Substitutions in a minibinder against a Jeotgalicoccus GNAT family acetyltransferase

An arginine at the head of a glycine-rich loop is the landmark of this site on a GNAT family acetyltransferase from Jeotgalicoccus. Next to the loop lie a strand and a helix that carries both hydrophobic and basic side chains. The binder has 77 residues, with two helices followed by a long acidic loop and a third helix. All structures and outcomes described here are predictions from models, and none has been checked by experiment.

Target sequence: MDIKQKEHQFYVGELDKPEAVMKFSVENDVIDINHTLVSEELRGQGVGEALFKEVVEYAREHDLKLKQDATCSFGVVMIKRHKKKLEDIL

Starting binder sequence: QLSRATIRRIARIMFRQLRILNRLLKINPNDKTLETAFDTLLYALDEFENRNGYEGDYDEDDDEDEAAIAAALAAQQ

Backbone model:
């Protein structure tokens, strides 16, 4: 699986028609995960979690925090599921 | 033993309910009943995925889920 980045999004496939994507915004040094899409063809393969891990790495690399009450529900679930491993950036 | 298709369907249904609970919590952020329901369901989904070797990928914008969420939000008024 080849995850690519353009500014504030990580995606699989083509930027204009991605097979999977996680988008976020950054405001006041806080990331808000606000859009997650995984095509039917990629579902069940851990793609959503892999995209989330890329956002976590981005946060650590740039000294950003994650908004726990993220705009998208998948973001909220991922943050809560991994909360113990994310204490340094919450 | 459940088929992979059945596992995926059950996991997606559980996640749909998590989406509904999460959106209700945005309206009622300190509702302890909703918080408990969300945490309990998330734990159940985690156990279900782990026991079945399922790495869930849940779409934020599933059209079916959006209709159910809209109906639940309308009922709050």
């Amino acid at each position: 699986m080849d995850i690519k980045q353009k500014e504030h999004q990580f995606y699989v496939g083509e930027l204009d028609k991605p097979e999977a994507v996680m988008k976020f915004s950054v405001e006041n040094d806080v990331i808000d995960i606000n859009h997650t899409l995984v095509s039917e063809e990629l579902r069940g393969q851990g793609v959503g979690e892999a995209l989330f891990k890329e956002v976590v790495e981005y946060a650590r690399e740039h000294d950003l925090k994650l908004k726990q009450d993220a705009t998208c529900s998948f973001g909220v679930v991922m943050i809560k599921r991994h909360k113990k491993k994310l204490e340094d950036i919450l | 033993q459940l088929s992979r298709a059945t596992i995926r369907r059950i996991a997606r249904i559980m996640f749909r309910q998590l989406r509904i609970l999460n959106r209700l919590l945005k309206i009622n952020p300190n509702d302890k009943t909703l918080e408990t329901a969300f945490d309990t369901l998330l734990y159940a989904l985690d156990e279900f995925e782990n026991r079945n070797g399922y790495e869930g990928d849940y779409d934020e914008d599933d059209d079916e889920d959006e209709a159910a969420i809209a109906a639940a939000l309308a009922a709050q008024q």

In the starting model, the binder's first two helices lie against the target helix that runs from S73 to R81, while its acidic loop reaches the target strand around T36 and the stretch from R43 to G48. Each trial modifies the incumbent, meaning the best design so far, and is compared with it. Substitutions always refer to the binder.

Trial 1 makes R23K in the first helix, and the variant is predicted to bind better. The arginine has no consistent partner, whereas the lysine rests against target S73. Elsewhere, binder E60 loses a backbone hydrogen bond with target T36. The slimmer lysine may fit more easily beside the target helix while keeping the positive charge. R23K is carried forward.

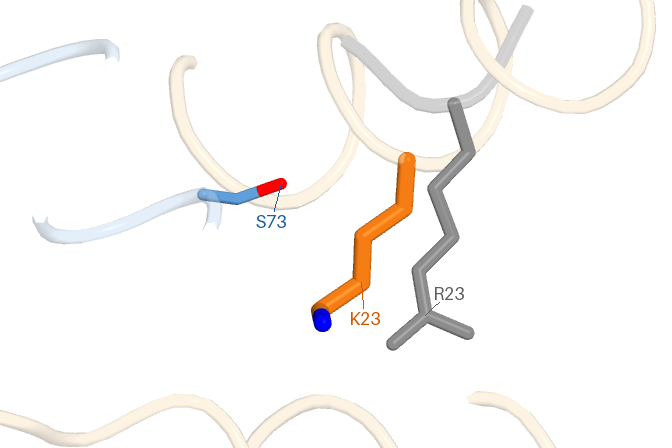
R23K is shown with target S73, with the old side chain in gray, the new one in orange and the target in blue. Only one of the repeated predictions is pictured each time, with dashes for its possible hydrogen bonds; the text follows the consensus of the predictions, so the two can differ.

Trial 2 introduces D62N in the acidic loop and is predicted to be harmless, with no clear gain. Although D62 pairs with target R43 in the starting model, it has no lasting contact in the incumbent, and neither does the asparagine. This charge appears dispensable. The incumbent is unchanged.

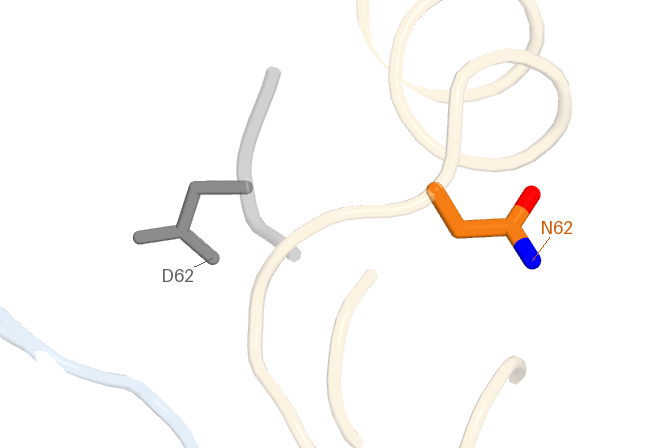
D62N is shown with the old binder superposed on the new pose and no target residue near enough to draw.

Trial 3 combines R8H/F15I/D57E, and predicted binding is weaker. In the first helix, F15 sits against target F74, V77, M78 and R81, but the smaller isoleucine only grazes V77. In the loop, D57 hydrogen bonds to the backbone of target G46, while the longer glutamate merely brushes G44 to G46. Position 8 is marginal to target G44 with either side chain. Both the lost aromatic packing and the lost hydrogen bond are plausible causes, and the set is discarded.

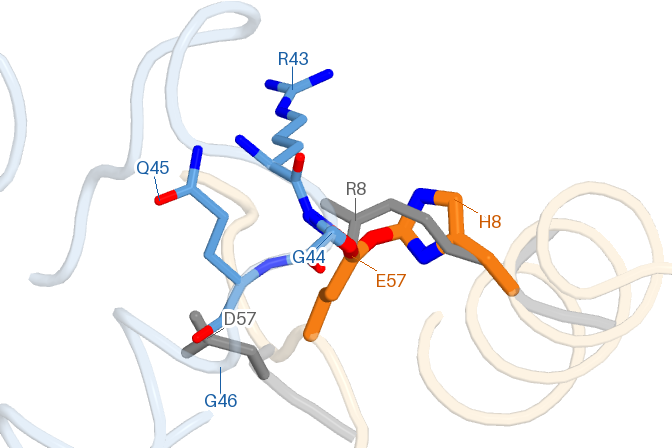
D57E and R8H are shown near target R43, G44, Q45 and G46, with the old binder superposed on the new pose.

Trial 4 tests K26D in the first helix, which is predicted to be severely damaging. The lysine forms a salt bridge with target D69 and a hydrogen bond to the backbone of target A70. With aspartate, the binder cannot be placed reliably on the target. A short, negative side chain cannot donate that hydrogen bond and would be expected to repel D69. K26 stays.

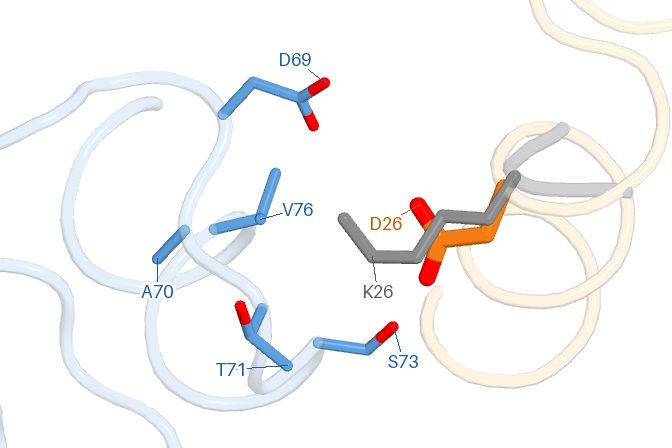
K26D is shown with target D69, A70, T71, S73 and V76, with the variant superposed on the earlier design's pose.

In trial 5, F38I in the second helix is predicted to be tolerated, leaving binding about level. The phenylalanine lies against target V77 and K80, and the isoleucine keeps only a faint contact with K80. Meanwhile, binder N22 moves its hydrogen bond from target S73 to K80, and binder D65 gains one to S73. Either the ring contributes little or these adjustments compensate for it. The incumbent keeps F38.

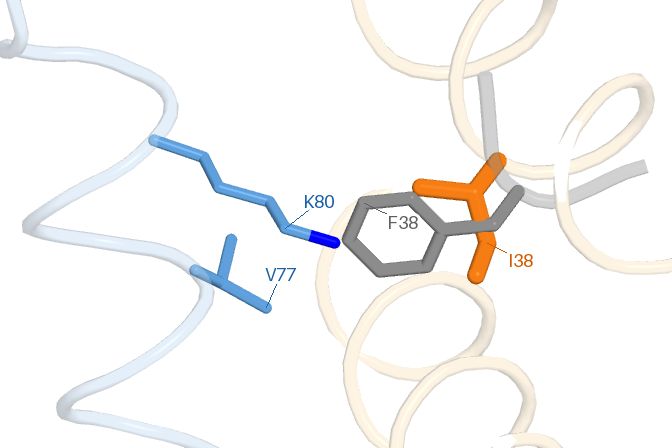
F38I is shown with target V77 and K80.

Trial 6 makes E49Y, also in the second helix, and this variant is expected to be a weaker binder. The glutamate forms a salt bridge with target R81. Tyrosine still lies against the arginine but offers no negative charge, which suggests that contact alone does not replace the ion pair. The substitution is dropped.

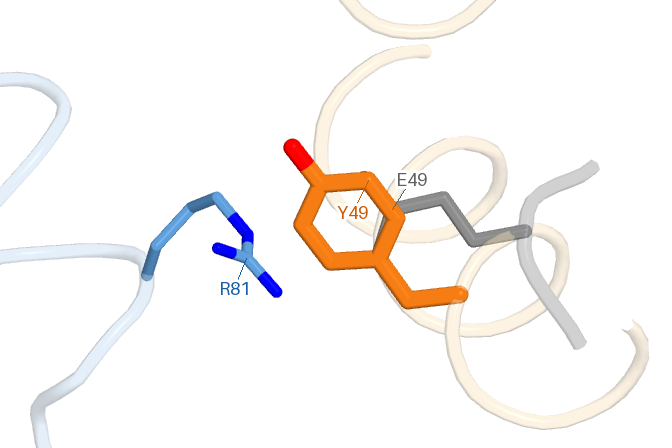
E49Y is shown with target R81.

Trial 7 introduces L42H in the same helix, and predicted binding is far weaker. The binder's leucine rests against target R81, and the histidine variant yields no dependable model of the complex. Leucine can cover the aliphatic part of an arginine side chain, a role for which a rigid, polar imidazole is probably ill suited. The leucine is retained.

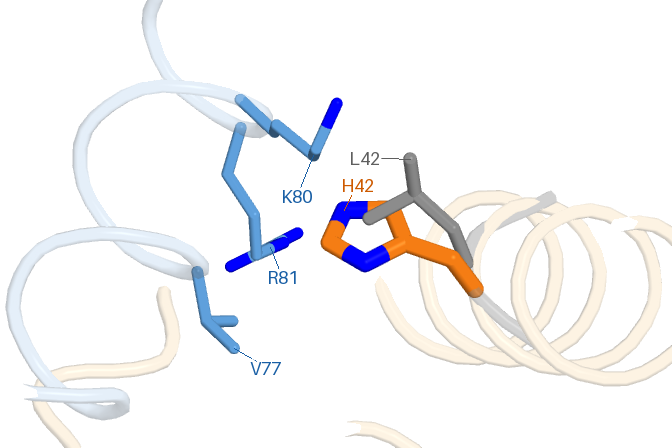
L42H is shown with target V77, K80 and R81, with the variant superposed on the earlier design's pose.

Trial 8 brings together N22A/E60P/D63E and is predicted to be advantageous. In the first helix, alanine gives up the hydrogen bond from N22 to target S73 but remains against S73 and V76. In the loop, E60 only skims target F74, whereas proline nestles against T36, L37, V38 and F74. D63 has glancing contacts with the target strand, and the longer glutamate reaches far enough to hydrogen bond with H35. Proline may both fill a hydrophobic patch and stiffen the loop, although no substitution here is tested alone. All three enter the incumbent.

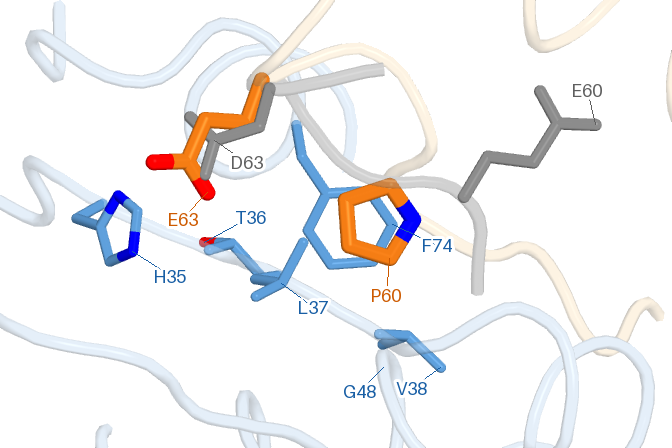
E60P and D63E are shown with target H35, T36, L37, V38, G48 and F74.

Trial 9 applies F15R/K23Y/K26R to the first helix, and the variant is predicted to bind much worse. In the incumbent, F15 covers the patch around target F74 and V77, K23 touches S73, and K26 engages D69, A70 and T71. The variant's position on the target is too uncertain for new contacts to be described. Placing a charge on a largely hydrophobic patch could be costly, but the bulkier residues at 23 and 26 may also contribute. None is kept.

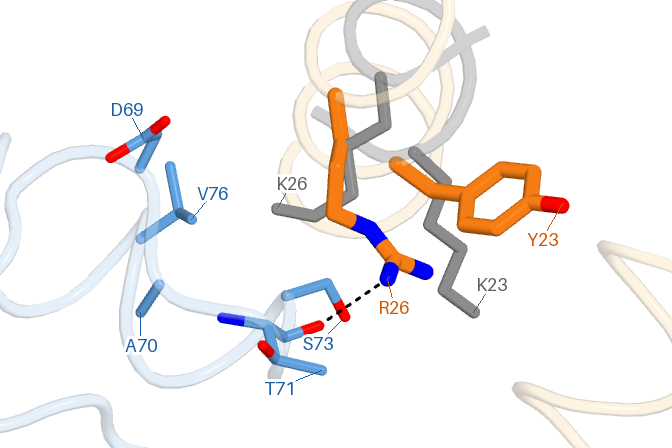
K26R and K23Y are shown with target D69, A70, T71, S73 and V76.

With R19M in trial 10, predicted binding is stronger. This first-helix arginine lies against target S73 and F74, and methionine keeps those contacts while extending to V77. A flexible, uncharged side chain plausibly suits this nonpolar surface better than a guanidinium group that has no salt bridge there. The gain comes even though binder A22 loses contact with target V76 and binder K23 with S73. R19M is carried forward.

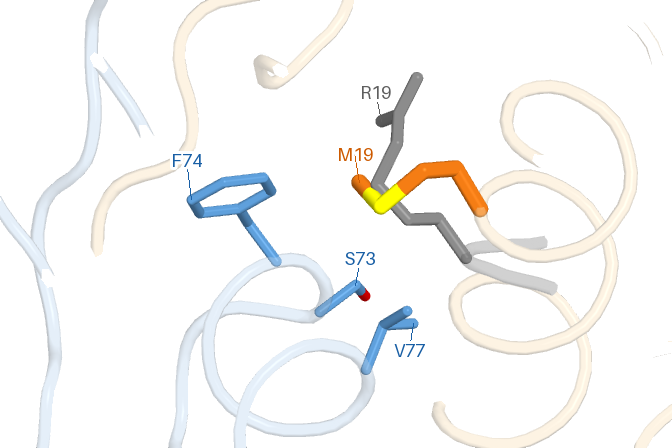
R19M is shown with target S73, F74 and V77.

Trial 11 reverses a loop charge with D59K, which is predicted to be harmful. In the incumbent, the aspartate hydrogen bonds to the backbone of target G44, V47 and G48, an arrangement typical of an anion cradled by the amide groups of a glycine-rich loop. Lysine loses these bonds and, although it forms a salt bridge with target E40, brings its charge close to target R43. The binder shifts, so that its R12 also approaches R43 and its M19 leaves V77. The new ion pair apparently does not repay these changes, and D59 stays.

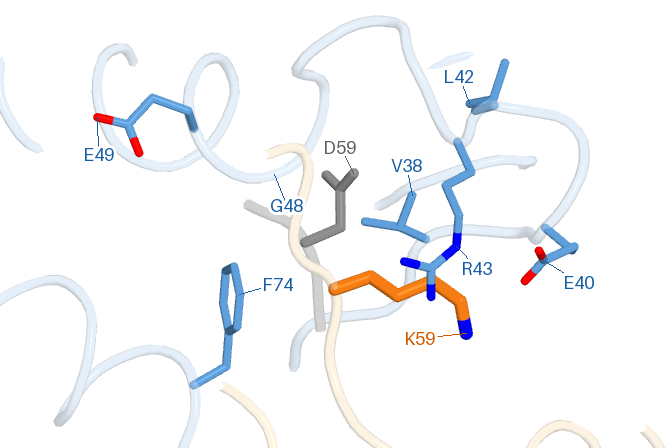
D59K is shown with target V38, E40, L42, R43, G48, E49 and F74.

Trial 12 combines E49M/G56N/E66M, and the result is expected to be a much weaker binder. Methionine at binder position 49 loses the salt bridge to target R81 and hardly reaches it. In the loop, N56 gains a hydrogen bond to the target's own E49 and a contact with R81. In the third helix, M66 loses the slight contacts that glutamate makes with target N34 and T71. Binder M19 also slips off V77. The broken salt bridge agrees with trial 6, but the other substitutions may add to the cost. The incumbent stands.

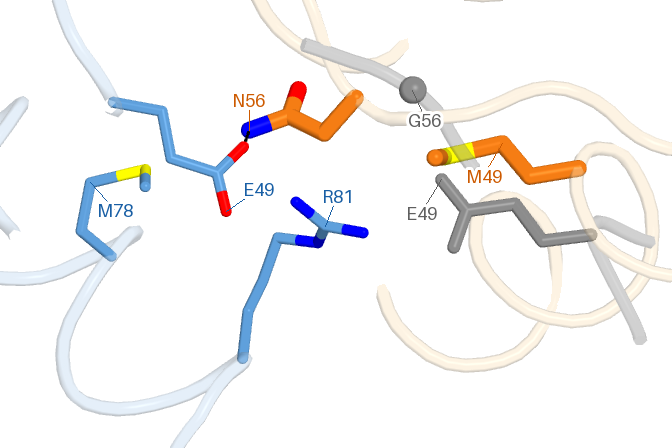
G56N and E49M are shown with target E49, M78 and R81.

Trial 13 tests F15W/D61N/E64D and is predicted to be strongly damaging. Tryptophan keeps the contacts of F15 with target F74, V77 and R81 but loses M78. N61 lacks the backbone hydrogen bond that D61 makes to target R43. The largest change in contacts is at loop position 64, where glutamate pairs its backbone with target T36, lies against C72 and hydrogen bonds to S73 and the backbone of F74. Aspartate holds none of these, perhaps because it is too short to span the strand and the start of the helix. The three effects cannot be separated, and the set is rejected.

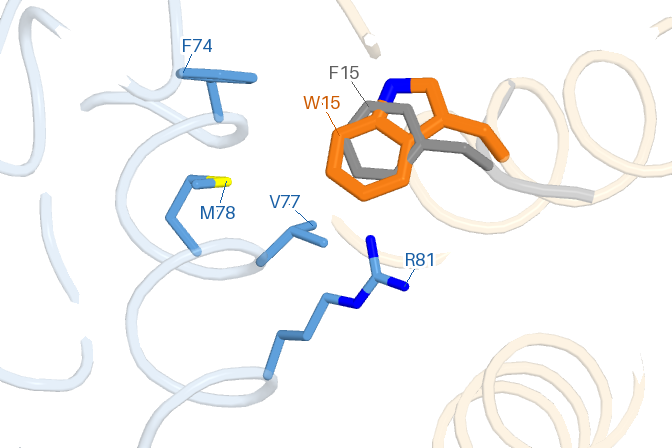
F15W is shown with target F74, V77, M78 and R81.

Trial 14 makes R12Q/K26P/E66D, and the variant is predicted to bind far worse. Proline at 26 loses the links to target D69 and A70 and may also distort the first helix. Q12 and D66 give up only slight contacts, with target G44 and with N34 and T71, respectively. Binder P60 and D61 also lose their backbone hydrogen bonds to target R43. In light of trial 4, K26P is the likeliest cause, though it is not isolated here. The incumbent is retained.

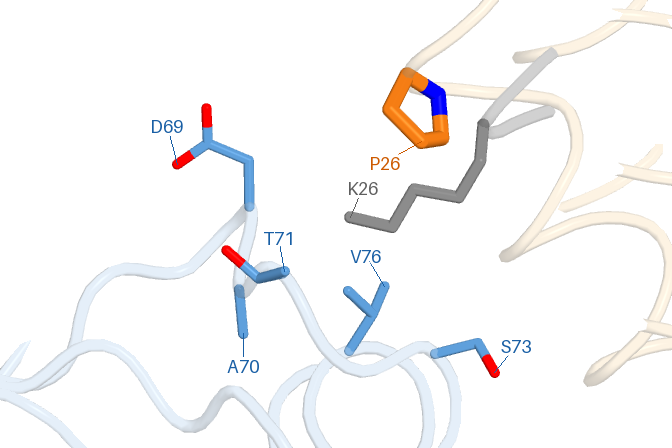
K26P is shown with target D69, A70, T71, S73 and V76.

Trial 15 introduces E35Q in the second helix and is predicted to be harmless, with binding essentially unchanged. Neither side chain has a steady partner on the target. Binder E64 loses its contact with target C72 and one hydrogen bond to S73, at no apparent cost. The substitution is not adopted.

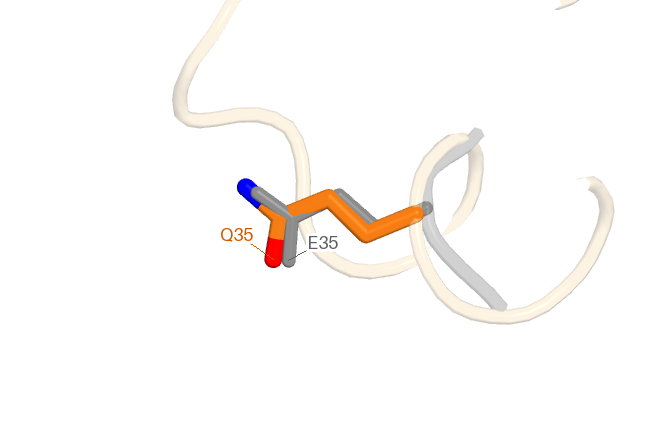
E35Q is shown with no target residue near enough to draw.

In trial 16, K26I leaves predicted binding much weaker. Isoleucine lies against target C72, S73 and V76 but can form neither the salt bridge with D69 nor the hydrogen bond to A70. Binder M19 also loses V77. Since isoleucine introduces no repulsive charge, the result suggests that the lysine's polar interactions matter in their own right and that hydrophobic contact does not replace them. K26 stays.

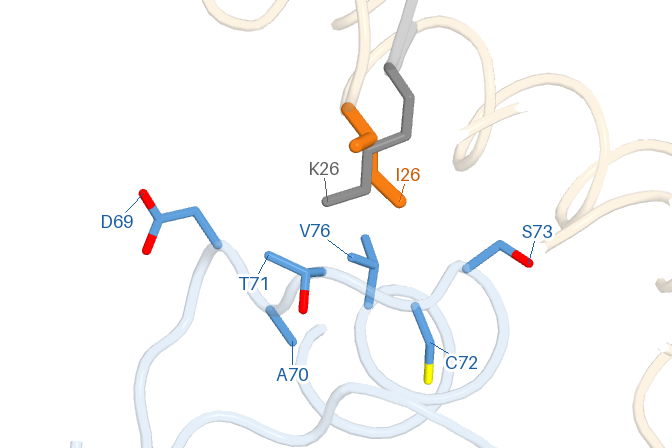
K26I is shown with target D69, A70, T71, C72, S73 and V76.

The best design overall is the one from trial 10, which carries R19M/N22A/R23K/E60P/D63E. It is predicted to bind far better than the starting binder, and its interface is modelled with confidence.

Final binder sequence: QLSRATIRRIARIMFRQLMILAKLLKINPNDKTLETAFDTLLYALDEFENRNGYEGDYDPDDEEDEAAIAAALAAQQ

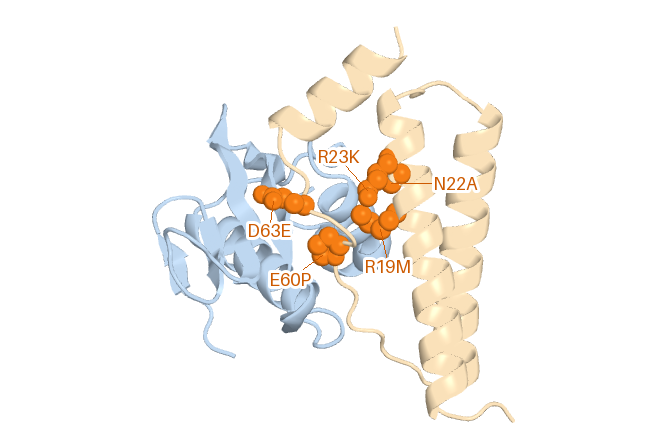
The final complex is shown with the target in pale blue, the binder in pale orange and the side chains that differ from the start as orange spheres.

Along the target helix, the predictions favor a hydrophobic center with complementary charges at either end. Binder M19 and F15 cover the surface around target F74 and V77, although replacements of F15 are tested only in combination. At one end, binder K26 engages target D69 and A70. At the other, target R81 is met by binder L42 and the acidic D46 and E49. Binder positions 35, 38 and 62 appear more permissive.

In the binder's loop, the predictions favor aspartate at 59 for the backbone of the target's glycine-rich loop. On evidence from combined substitutions, they also favor proline at 60 against target V38 and F74, glutamate at 63 reaching H35, and glutamate at 64 beside S73. The changes they argue against are an acidic or nonpolar residue at 26, histidine at 42, loss of the negative charge at 49, and a positive charge at 59, next to target R43.